Mutating a minibinder against a YkoF-like domain, one step at a time

The target is the thiamin/hydroxymethyl pyrimidine-binding YkoF putative domain-containing protein from Prolixibacteraceae.

Target sequence: MQVAVEISLYPLSDDFEKPVDTFLSLLANNPTIEVEPGKMSSIISGELADIMQALSQAMEEVFAQSPAVFNLKISNCCPV

Starting binder, the first baseline: NERYAEAGAGALLIALGATRDQVVRALVAEFISLVRAIKAHAGDDPELHYRLARRYMRQHLDFFRDDLGVSPRRIEAVRRELRAARERILAQ

Backbone model:
């Protein structure tokens, strides 16, 4: 099932650049999804199962470094 | 690129037909939820609490002005709204 996800990451620490860089690198290195980084969010496109697996793994790495908030929007209706 | 005007916050909503006003309201709600999370987390570090809330409020306001083109008059109204919400939540 092809979906689009918009995700924002808000680290709750002073070292907010490192968790963001970790997150974006992990997503960019995943060949099953397409990631378009932005100023306050990223757009991720691909199969729902592949995206959720990639997010689960990347979120674990971020949470190991910092408390954080993620906001997700997910739709199966986005034009591509 | 049809998927967004810029790859900024609310890009998915814009792609689904949201207006600028709808995006601003959605991001205001997200900021308020973020302040609640900051309050819950920073009870152990009040200085971090203040820095994070100020940082993310400024980030949202700058995005509204610079990337969504919200007018100066409306930015001031939104700033007052965000500041009031922050004060209520952080004072609890």
């Amino acid at each position: 099932m092809q979906v689009a996800v918009e995700i924002s990451l808000y680290p709750l620490s002073d070292d907010f650049e490192k968790p963001v860089d970790t997150f974006l690198s992990l997503l960019a290195n995943n060949p099953t999804i397409e990631v378009e980084p932005g100023k306050m969010s990223s757009i991720i496109s691909g199969e729902l199962a592949d995206i959720m697996q990639a997010l689960s793994q990347a979120m674990e790495e971020v949470f190991a470094q910092s408390p954080a908030v993620f906001n997700l929007k997910i739709s199966n209706c986005c034009p591509v | 690129n049809e998927r967004y005007a810029e790859a900024g916050a609310g890009a998915l909503l814009i792609a689904l037909g949201a207006t600028r006003d709808q995006v601003v309201r959605a991001l205001v709600a997200e900021f308020i939820s973020l302040v609640r999370a900051i309050k819950a987390h920073a009870g152990d570090d009040p200085e971090l609490h203040y820095r994070l809330a100020r940082r993310y409020m400024r980030q949202h306001l700058d995005f509204f002005r610079d990337d969504l083109g919200v007018s100066p008059r409306r930015i001031e109204a939104v700033r007052r709204e965000l500041r009031a919400a922050r004060e209520r939540i952080l004072a609890q």

Every structure and every binding effect described here is computed, not measured in a laboratory.

1. Q: What happens to the baseline with the mutations L34E, L48Y and R51Y? Binder L34, on helix 2, rests against target Y10 and V69. On helix 3, L48 only grazes target D14, while R51 forms a salt bridge with that same D14.

A: This mutant is predicted to be severely damaging to binding, so the baseline stays as it is. The model no longer settles on a trustworthy complex, which leaves no new contacts to read. One plausible factor is that L34E puts a charge where a greasy side chain met Y10 and V69, while R51Y gives up the charge that paired with D14. The three mutations came together, so the blame cannot be divided.

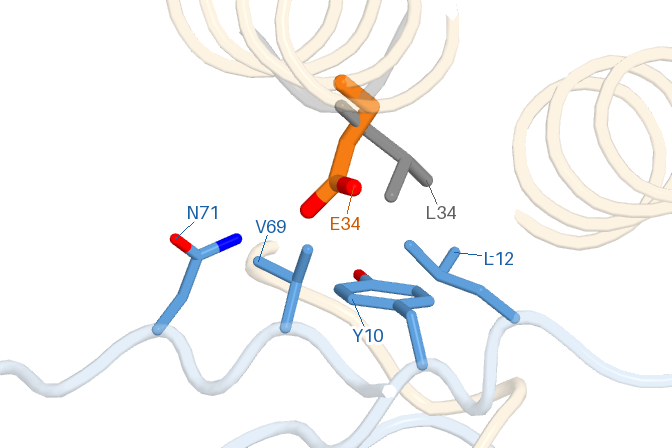
Close-up of L34E laid onto the earlier design's pose, with the old side chain in gray, the new one in orange and target residues Y10, L12, V69 and N71 in blue. The close-ups each come from a single predicted structure, whose polar contacts are dashed; the discussion ignores those that don't recur across predictions.

2. Q: What does L48R do on its own? In the baseline, binder L48 on helix 3 has only a glancing contact with target D14.

A: The mutation is predicted to boost binding, and the mutant becomes the new baseline. R48 now forms a hydrogen bond to the backbone of target L12. Nearby, binder R55 gains one to the backbone of target S13. A long, polar, positively charged side chain probably suits this edge of the target, which includes the acidic D14, better than a greasy one with little to touch.

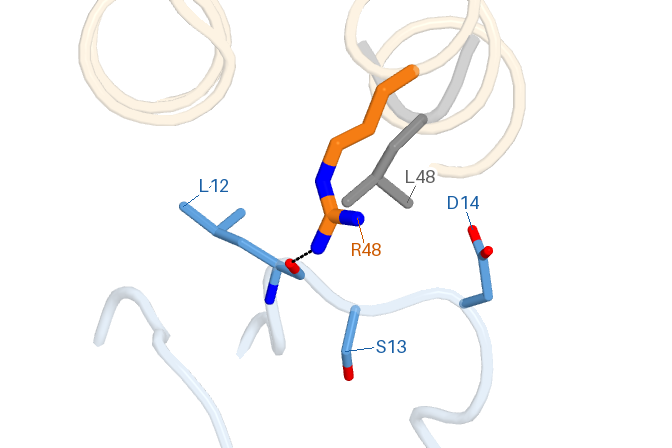
Close-up of L48R with target residues L12, S13 and D14.

3. Q: How does the baseline respond to Y4V, L12M and Y56F together? Binder Y4, in the first loop, rests against target I43. Binder L12, on helix 1, lies against target E6, K73 and C78, and its backbone hydrogen bonds to E6. Binder Y56, on helix 3, sits against target Y10 and hydrogen bonds to the backbone of target P11.

A: The trio is predicted to be tolerated, with no real change in affinity, and the baseline is kept. V4 merely brushes target P37 and G38. M12 keeps its place and also reaches A4, V5 and S75. F56 still lies against Y10 but, lacking a hydroxyl, loses the hydrogen bond to P11. The wider reach of M12 may offset the losses, though the mutant cannot show this.

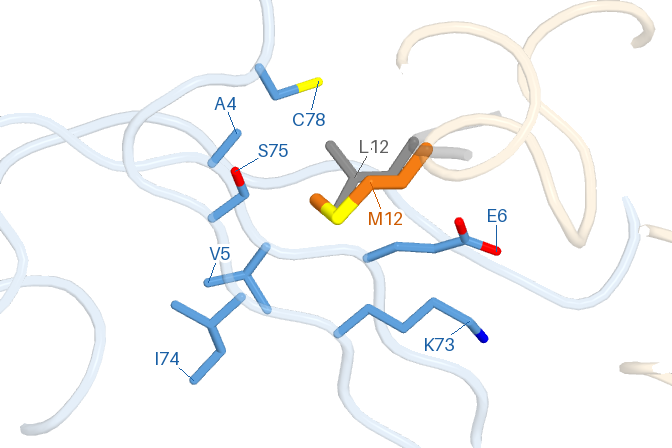
Close-up of L12M with target residues A4, V5, E6, K73, I74, S75 and C78.

4. Q: What if two side chains become glutamine, through E30Q and Y56Q? Binder E30, on helix 2, forms a salt bridge with target K73 and a hydrogen bond to target N71. Binder Y56 lies against target Y10 and hydrogen bonds to the backbone of P11.

A: This mutant is predicted to diminish binding, and the baseline stands. Q30 still touches N71 and adds a hydrogen bond to Y10, but the salt bridge with K73 is gone. Q56 has only a slight contact with Y10. A neutral side chain cannot replace the charge of E30, and glutamine lacks the aromatic face of Y56. Either loss could matter, and the two are not separated here.

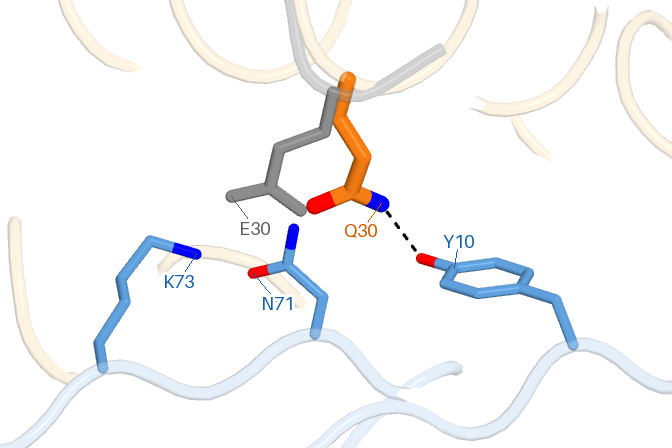
Close-up of E30Q with target residues Y10, N71 and K73.

5. Q: Can the baseline take G10Y, L13M and L52A? Binder G10, in the first loop, makes a backbone hydrogen bond to target E6. Binder L13, on helix 1, rests against target K73. Binder L52, on helix 3, covers target L12 and S13.

A: Together they are computed to be highly unfavorable, and the baseline is unchanged. The model offers no dependable placement of the binder, so the new contacts are unknown. Tyrosine is far bulkier than glycine, and alanine covers much less surface than leucine, so crowding at one site and a gap at another are both reasonable suspicions. Neither is proven by a triple mutant.

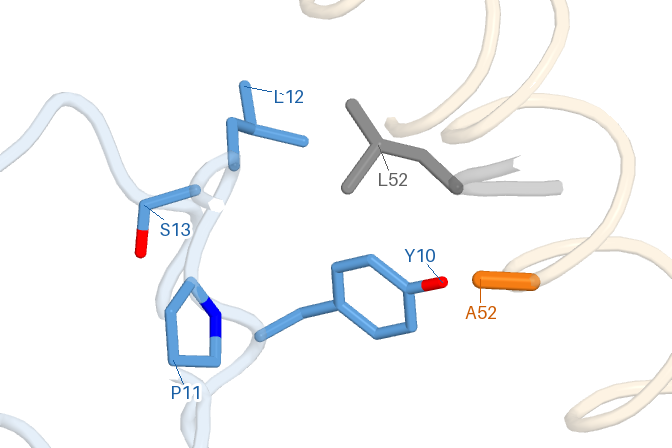
Close-up of L52A with target residues Y10, P11, L12 and S13.

6. Q: What does E30S do when it is the only mutation? Binder E30 pairs with target K73 through a salt bridge and hydrogen bonds to target N71.

A: It is expected to reduce affinity, so the baseline keeps its glutamate. S30 holds on to the hydrogen bond with N71 but loses the salt bridge with K73. Since this is a single mutation, the predicted drop belongs to position 30. The likeliest reason is the missing negative charge opposite a lysine, with the shorter side chain perhaps adding to it.

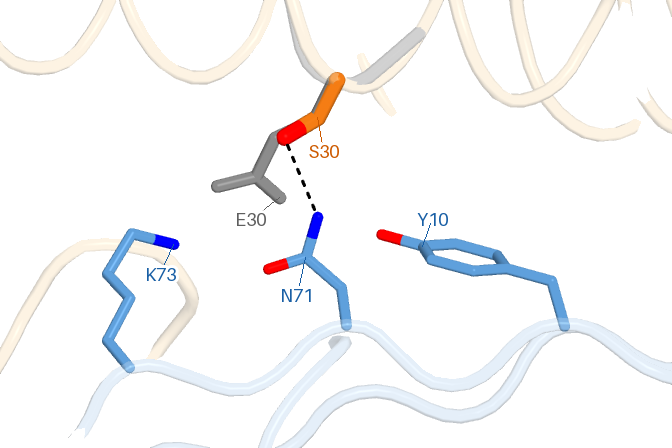
Close-up of E30S with target residues Y10, N71 and K73.

7. Q: How does the baseline fare with E30V, R48F and F63E? Binder E30 has its salt bridge with target K73 and its hydrogen bond to N71. R48 hydrogen bonds to the backbone of target L12. Binder F63, on helix 3, rests against target K39 and M40.

A: The combination is predicted to diminish binding, and the baseline remains. V30 lies against Y10 but has no polar link to N71 or K73. F48 touches S13 in place of the hydrogen bond to L12, and E63 keeps only M40. Binder A9 also loses its contacts with K39, M40 and S41. Swapping two charged side chains for greasy ones probably costs polar pairing, although the share of each mutation is unknown.

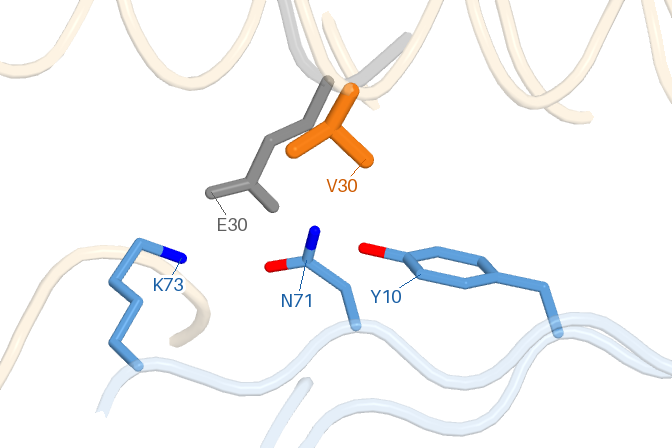
Close-up of E30V with target residues Y10, N71 and K73.

8. Q: What do larger side chains do near the first loop, in A9Q and A11L? Binder A9 rests on target M40 and makes backbone hydrogen bonds with K39 and S41. Binder A11, at the start of helix 1, has a backbone hydrogen bond to target E6 and touches I43.

A: The pair is predicted to be neutral, so the baseline is not replaced. Q9 now only skims G38, K39 and S41, and L11 has slight contacts with E6, S41 and I43. The backbone hydrogen bonds from binder G8 to S41 and from G10 to E6 disappear as well. The added bulk may shift the loop, but the contacts do not explain why the prediction holds level.

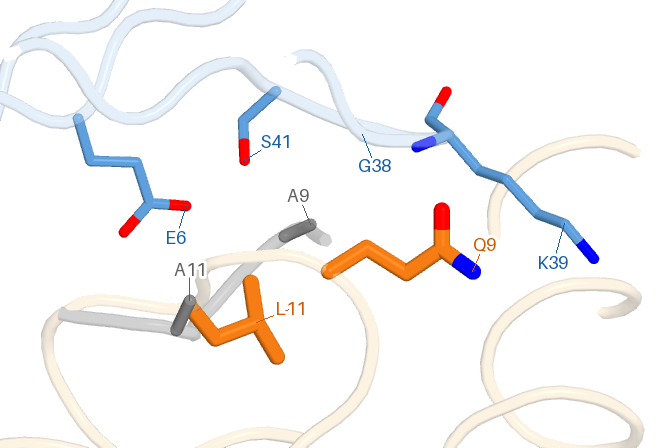
Close-up of A9Q and A11L, with the old binder laid onto the new pose and target residues E6, G38, K39 and S41.

9. Q: What follows from A7L and V35A? Binder A7, in the first loop, lightly touches target E36, P37, G38 and K39. Binder V35, on helix 2, has no steady contact with the target.

A: This mutant is computed to be unfavorable, and the baseline carries on. L7 has no steady target contact, and A35 has none either. The backbone hydrogen bonds from G8 and A9 to target S41 are lost, as is the one between E30 and N71. Leucine may be too large for a loop running this close to the target, but V35A could contribute too.

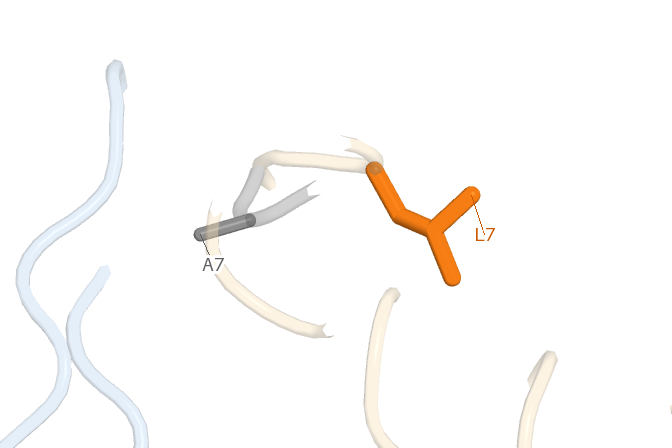
Close-up of A7L, with the old binder laid onto the new pose and no target residue near enough to be drawn.

10. Q: Does I38S matter, given that binder I38, on helix 2, only skims target L12?

A: It is predicted to be severely damaging, and the baseline keeps its isoleucine. No reliable pose emerges, so there is nothing to compare at the interface. So slight a contact with L12 hardly accounts for so large an effect. Serine is small and polar where isoleucine is bulky and greasy, so the mutation may instead weaken the binder's own packing.

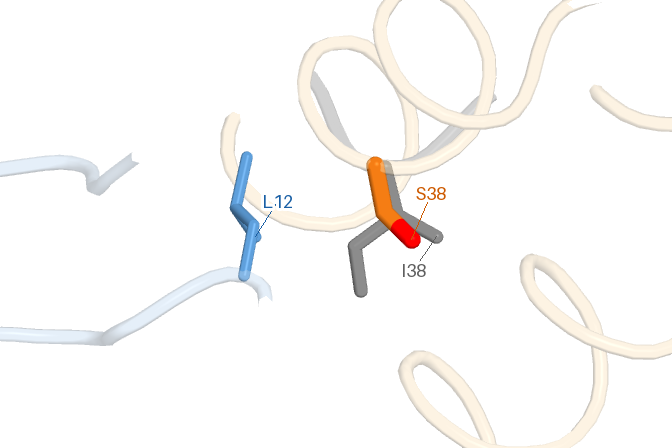
Close-up of I38S with target residue L12.

11. Q: What do A9P and I14F do together? Binder A9 rests on target M40 and makes backbone hydrogen bonds with K39 and S41. Binder I14, on helix 1, has no steady contact with the target.

A: The pair is predicted to be advantageous, and this mutant becomes the new baseline. P9 still rests on M40, but the backbone hydrogen bonds of position 9 are gone, and F63 loses its contacts with K39 and M40. F14 remains away from the target. The contacts alone do not explain the gain. Proline is stiffer than alanine and might steady the loop, but I14F may deserve some or all of the credit.

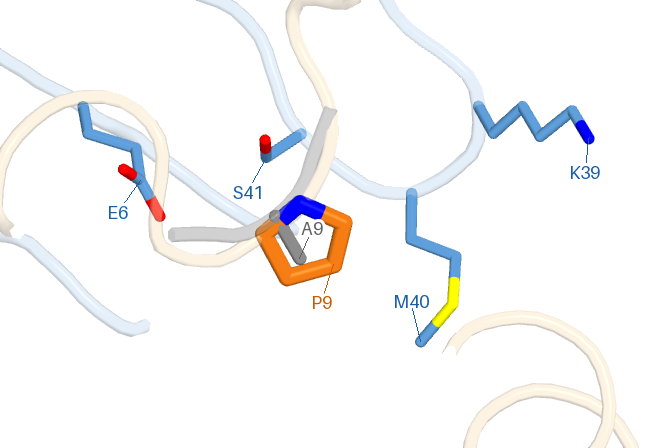
Close-up of A9P with target residues E6, K39, M40 and S41.

12. Q: What does R86I do, on helix 4, where the arginine has no steady contact with the target?

A: It is predicted to boost binding, and the baseline now carries I86. The new side chain does not meet the target either. Elsewhere, binder R48 gains a salt bridge with target D14, while E30 loses its hydrogen bond to N71. How a residue away from the interface produces this is not clear from the contacts. A greasy side chain may pack better within the binder, but that is a guess.

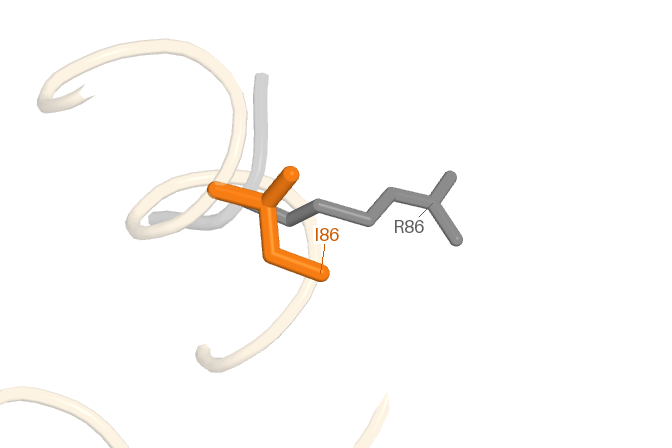
Close-up of R86I, with no target residue near enough to be drawn.

13. Q: Is H60F noticed at the interface? Binder H60, on helix 3, rests against target Y10 and M40.

A: The mutation is predicted to be tolerated, leaving affinity about level and the baseline unchanged. F60 lies against the same two residues, and binder E30 gains a hydrogen bond to Y10. Both side chains are aromatic rings, which probably explains why one can stand in for the other beside a tyrosine and a methionine.

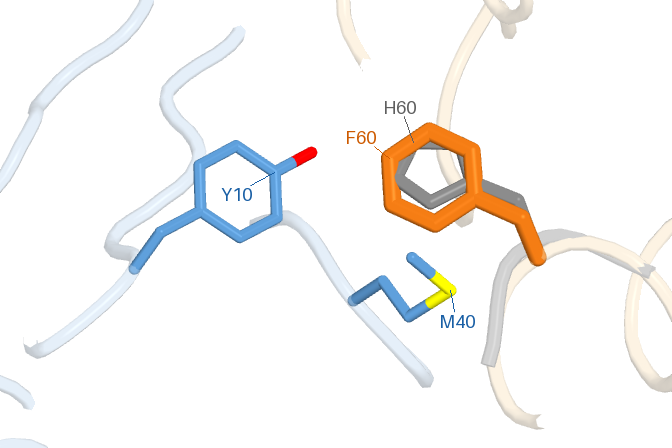
Close-up of H60F with target residues Y10 and M40.

14. Q: What if H60F is joined by M57I and F63H? Binder H60 rests against target Y10 and M40, F63 only grazes K39 and M40, and M57, also on helix 3, has no steady target contact.

A: This mutant is expected to enhance affinity, and it becomes the new baseline. F60 keeps Y10 and M40, H63 has a slight contact with M40, and I57 stays clear of the target. Binder E30 gains a hydrogen bond to Y10 and L16 reaches target S75, while R48 gives up its salt bridge with D14. H60F alone was about neutral, so the gain probably depends on M57I, F63H or the combination. The contacts do not say which.

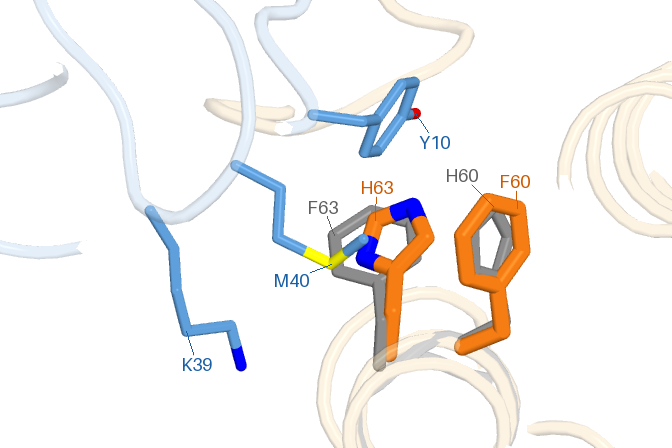
Close-up of H60F and F63H with target residues Y10, K39 and M40.

15. Q: How does the baseline take L34A and D67E? Binder L34 rests against target Y10 and V69. Binder D67, toward the end of helix 3, forms a salt bridge with target K39.

A: The pair is predicted to be severely damaging, and the baseline is retained. The model finds no pose worth trusting. D67E preserves the negative charge, whereas L34A removes much of a greasy side chain, so the lost bulk at position 34 is the more natural suspect. The double mutant does not settle it.

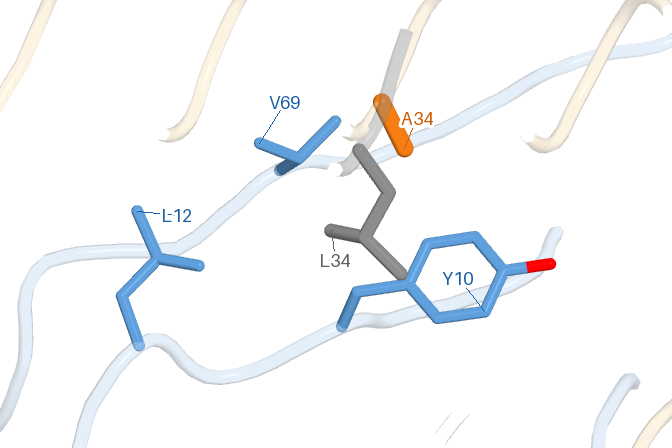
Close-up of L34A with target residues Y10, L12 and V69.

16. Q: And if position 34 becomes larger instead, with L34W alone? Binder L34 lies against target Y10 and V69.

A: It is computed to be strongly unfavorable, and the baseline keeps L34. W34 still meets Y10 and V69, so the loss does not come from missing those residues. Around it, E30 swaps its hydrogen bond to Y10 for one to N71, and I38 moves against target L12. Tryptophan is much larger than leucine, and the likely trouble is that the space does not suit its bulk.

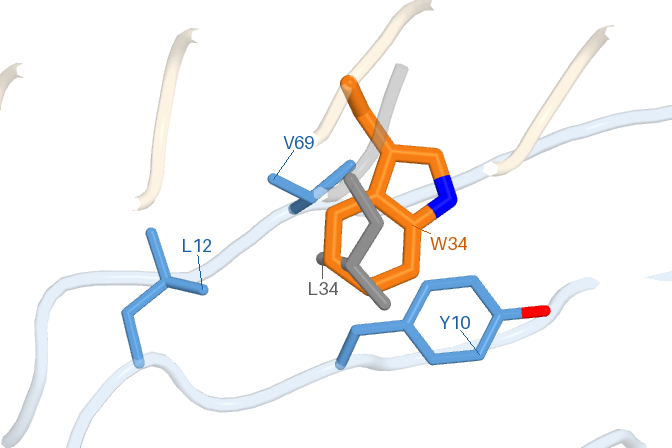
Close-up of L34W with target residues Y10, L12 and V69.

17. Q: What do A11G, R51A and D67S do as a set? Binder A11 makes a backbone hydrogen bond to target E6 and touches I43. R51 has a salt bridge with target D14, and D67 has one with target K39.

A: The set is predicted to diminish binding, and the baseline stays put. G11 keeps its backbone hydrogen bond to E6 but not the contact with I43. A51 and S67 have no steady target contact, so both salt bridges are gone, although R48 now pairs with D14. Losing two charge pairs is a sensible explanation, but A11G cannot be excluded.

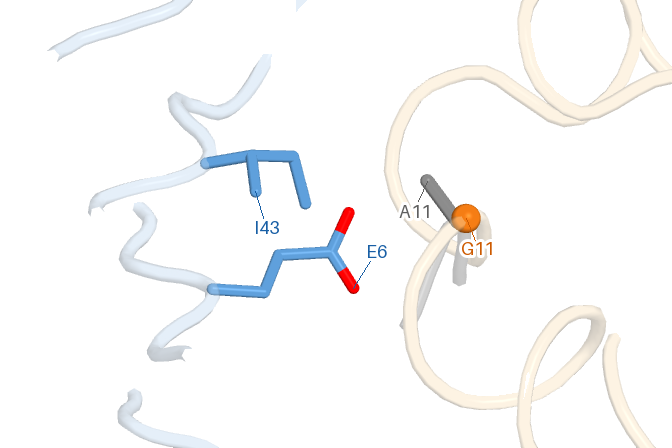
Close-up of A11G with target residues E6 and I43.

18. Q: What does F60E do, where binder F60 rests against target Y10 and M40?

A: It is expected to reduce affinity, and the baseline keeps its phenylalanine. E60 has no steady contact with the target. Binder E30 also loses its hydrogen bond to Y10, and P9 its contact with S41. A charged side chain is probably a poor partner for a surface made of tyrosine and methionine, where an aromatic ring had been at home.

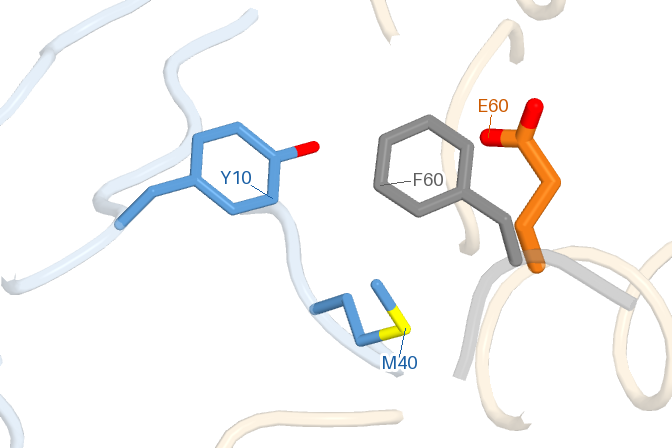
Close-up of F60E with target residues Y10 and M40.

19. Q: What does R55D do? Binder R55, on helix 3, hydrogen bonds to the backbone of target S13 and D14 and rests against F16.

A: It is predicted to diminish binding, so the baseline is left as it was. D55 has no steady contact with the target, and all of the arginine's interactions go with it. The new side chain is shorter, and its negative charge sits in the neighborhood of the target's own acidic D14, which may add repulsion to the loss.

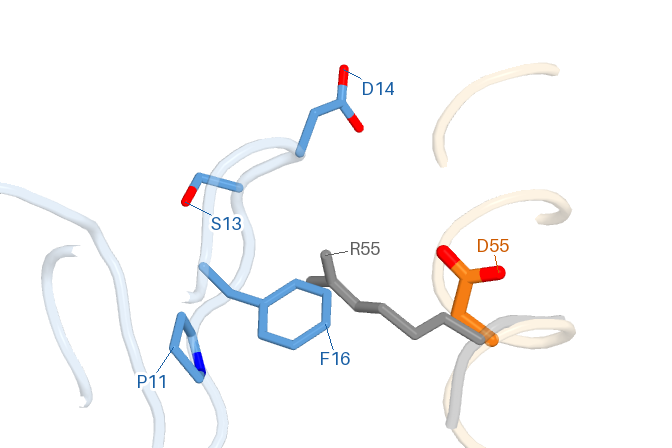
Close-up of R55D with target residues P11, S13, D14 and F16.

The best design overall is mutant 14, which carries L48R, A9P, I14F, R86I, M57I, H60F and F63H. It is predicted to bind far better than the starting binder, with a confidently modelled interface.

Final binder sequence: NERYAEAGPGALLFALGATRDQVVRALVAEFISLVRAIKAHAGDDPERHYRLARRYIRQFLDHFRDDLGVSPRRIEAVRRELRAAIERILAQ

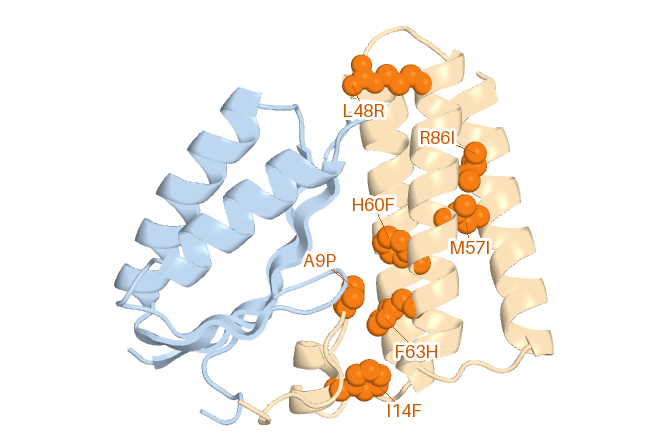
The whole final complex, with the target in pale blue, the binder in pale orange and the side chains that differ from the start as orange spheres.

What does this target want from a binder? The predictions favor a greasy center with charged partners around it. At the center, binder position 34 meets Y10 and V69 and seems to want leucine itself: tryptophan alone is predicted to be badly damaging, and the mutants carrying alanine or glutamate there fare just as poorly. Position 60 favors an aromatic ring against Y10 and M40. Histidine and phenylalanine look interchangeable there, while glutamate is unfavorable.

Around that center, charge matters. Position 30 favors glutamate facing K73, since serine alone is predicted to weaken binding and the mutants with glutamine or valine also lose ground. Near the target's L12 to D14 stretch, arginine is favored at positions 48 and 55. Arginine at 51 and aspartate at 67 pair with D14 and K39, and keeping them looks prudent, though they were only changed alongside other residues.

The first loop sits close to the target and calls for caution with bulk. Proline at position 9 appears in a favorable pair, whereas the mutants with leucine at 7 or tyrosine at 10 do worse, each with other mutations present. Finally, residues with little or no target contact still deserve care. I38S is predicted to be severely damaging, while R86I is predicted to help. What the predictions advise against is plain: charge in the greasy center, lost or reversed charge at the rim, and the assumption that only touching residues count.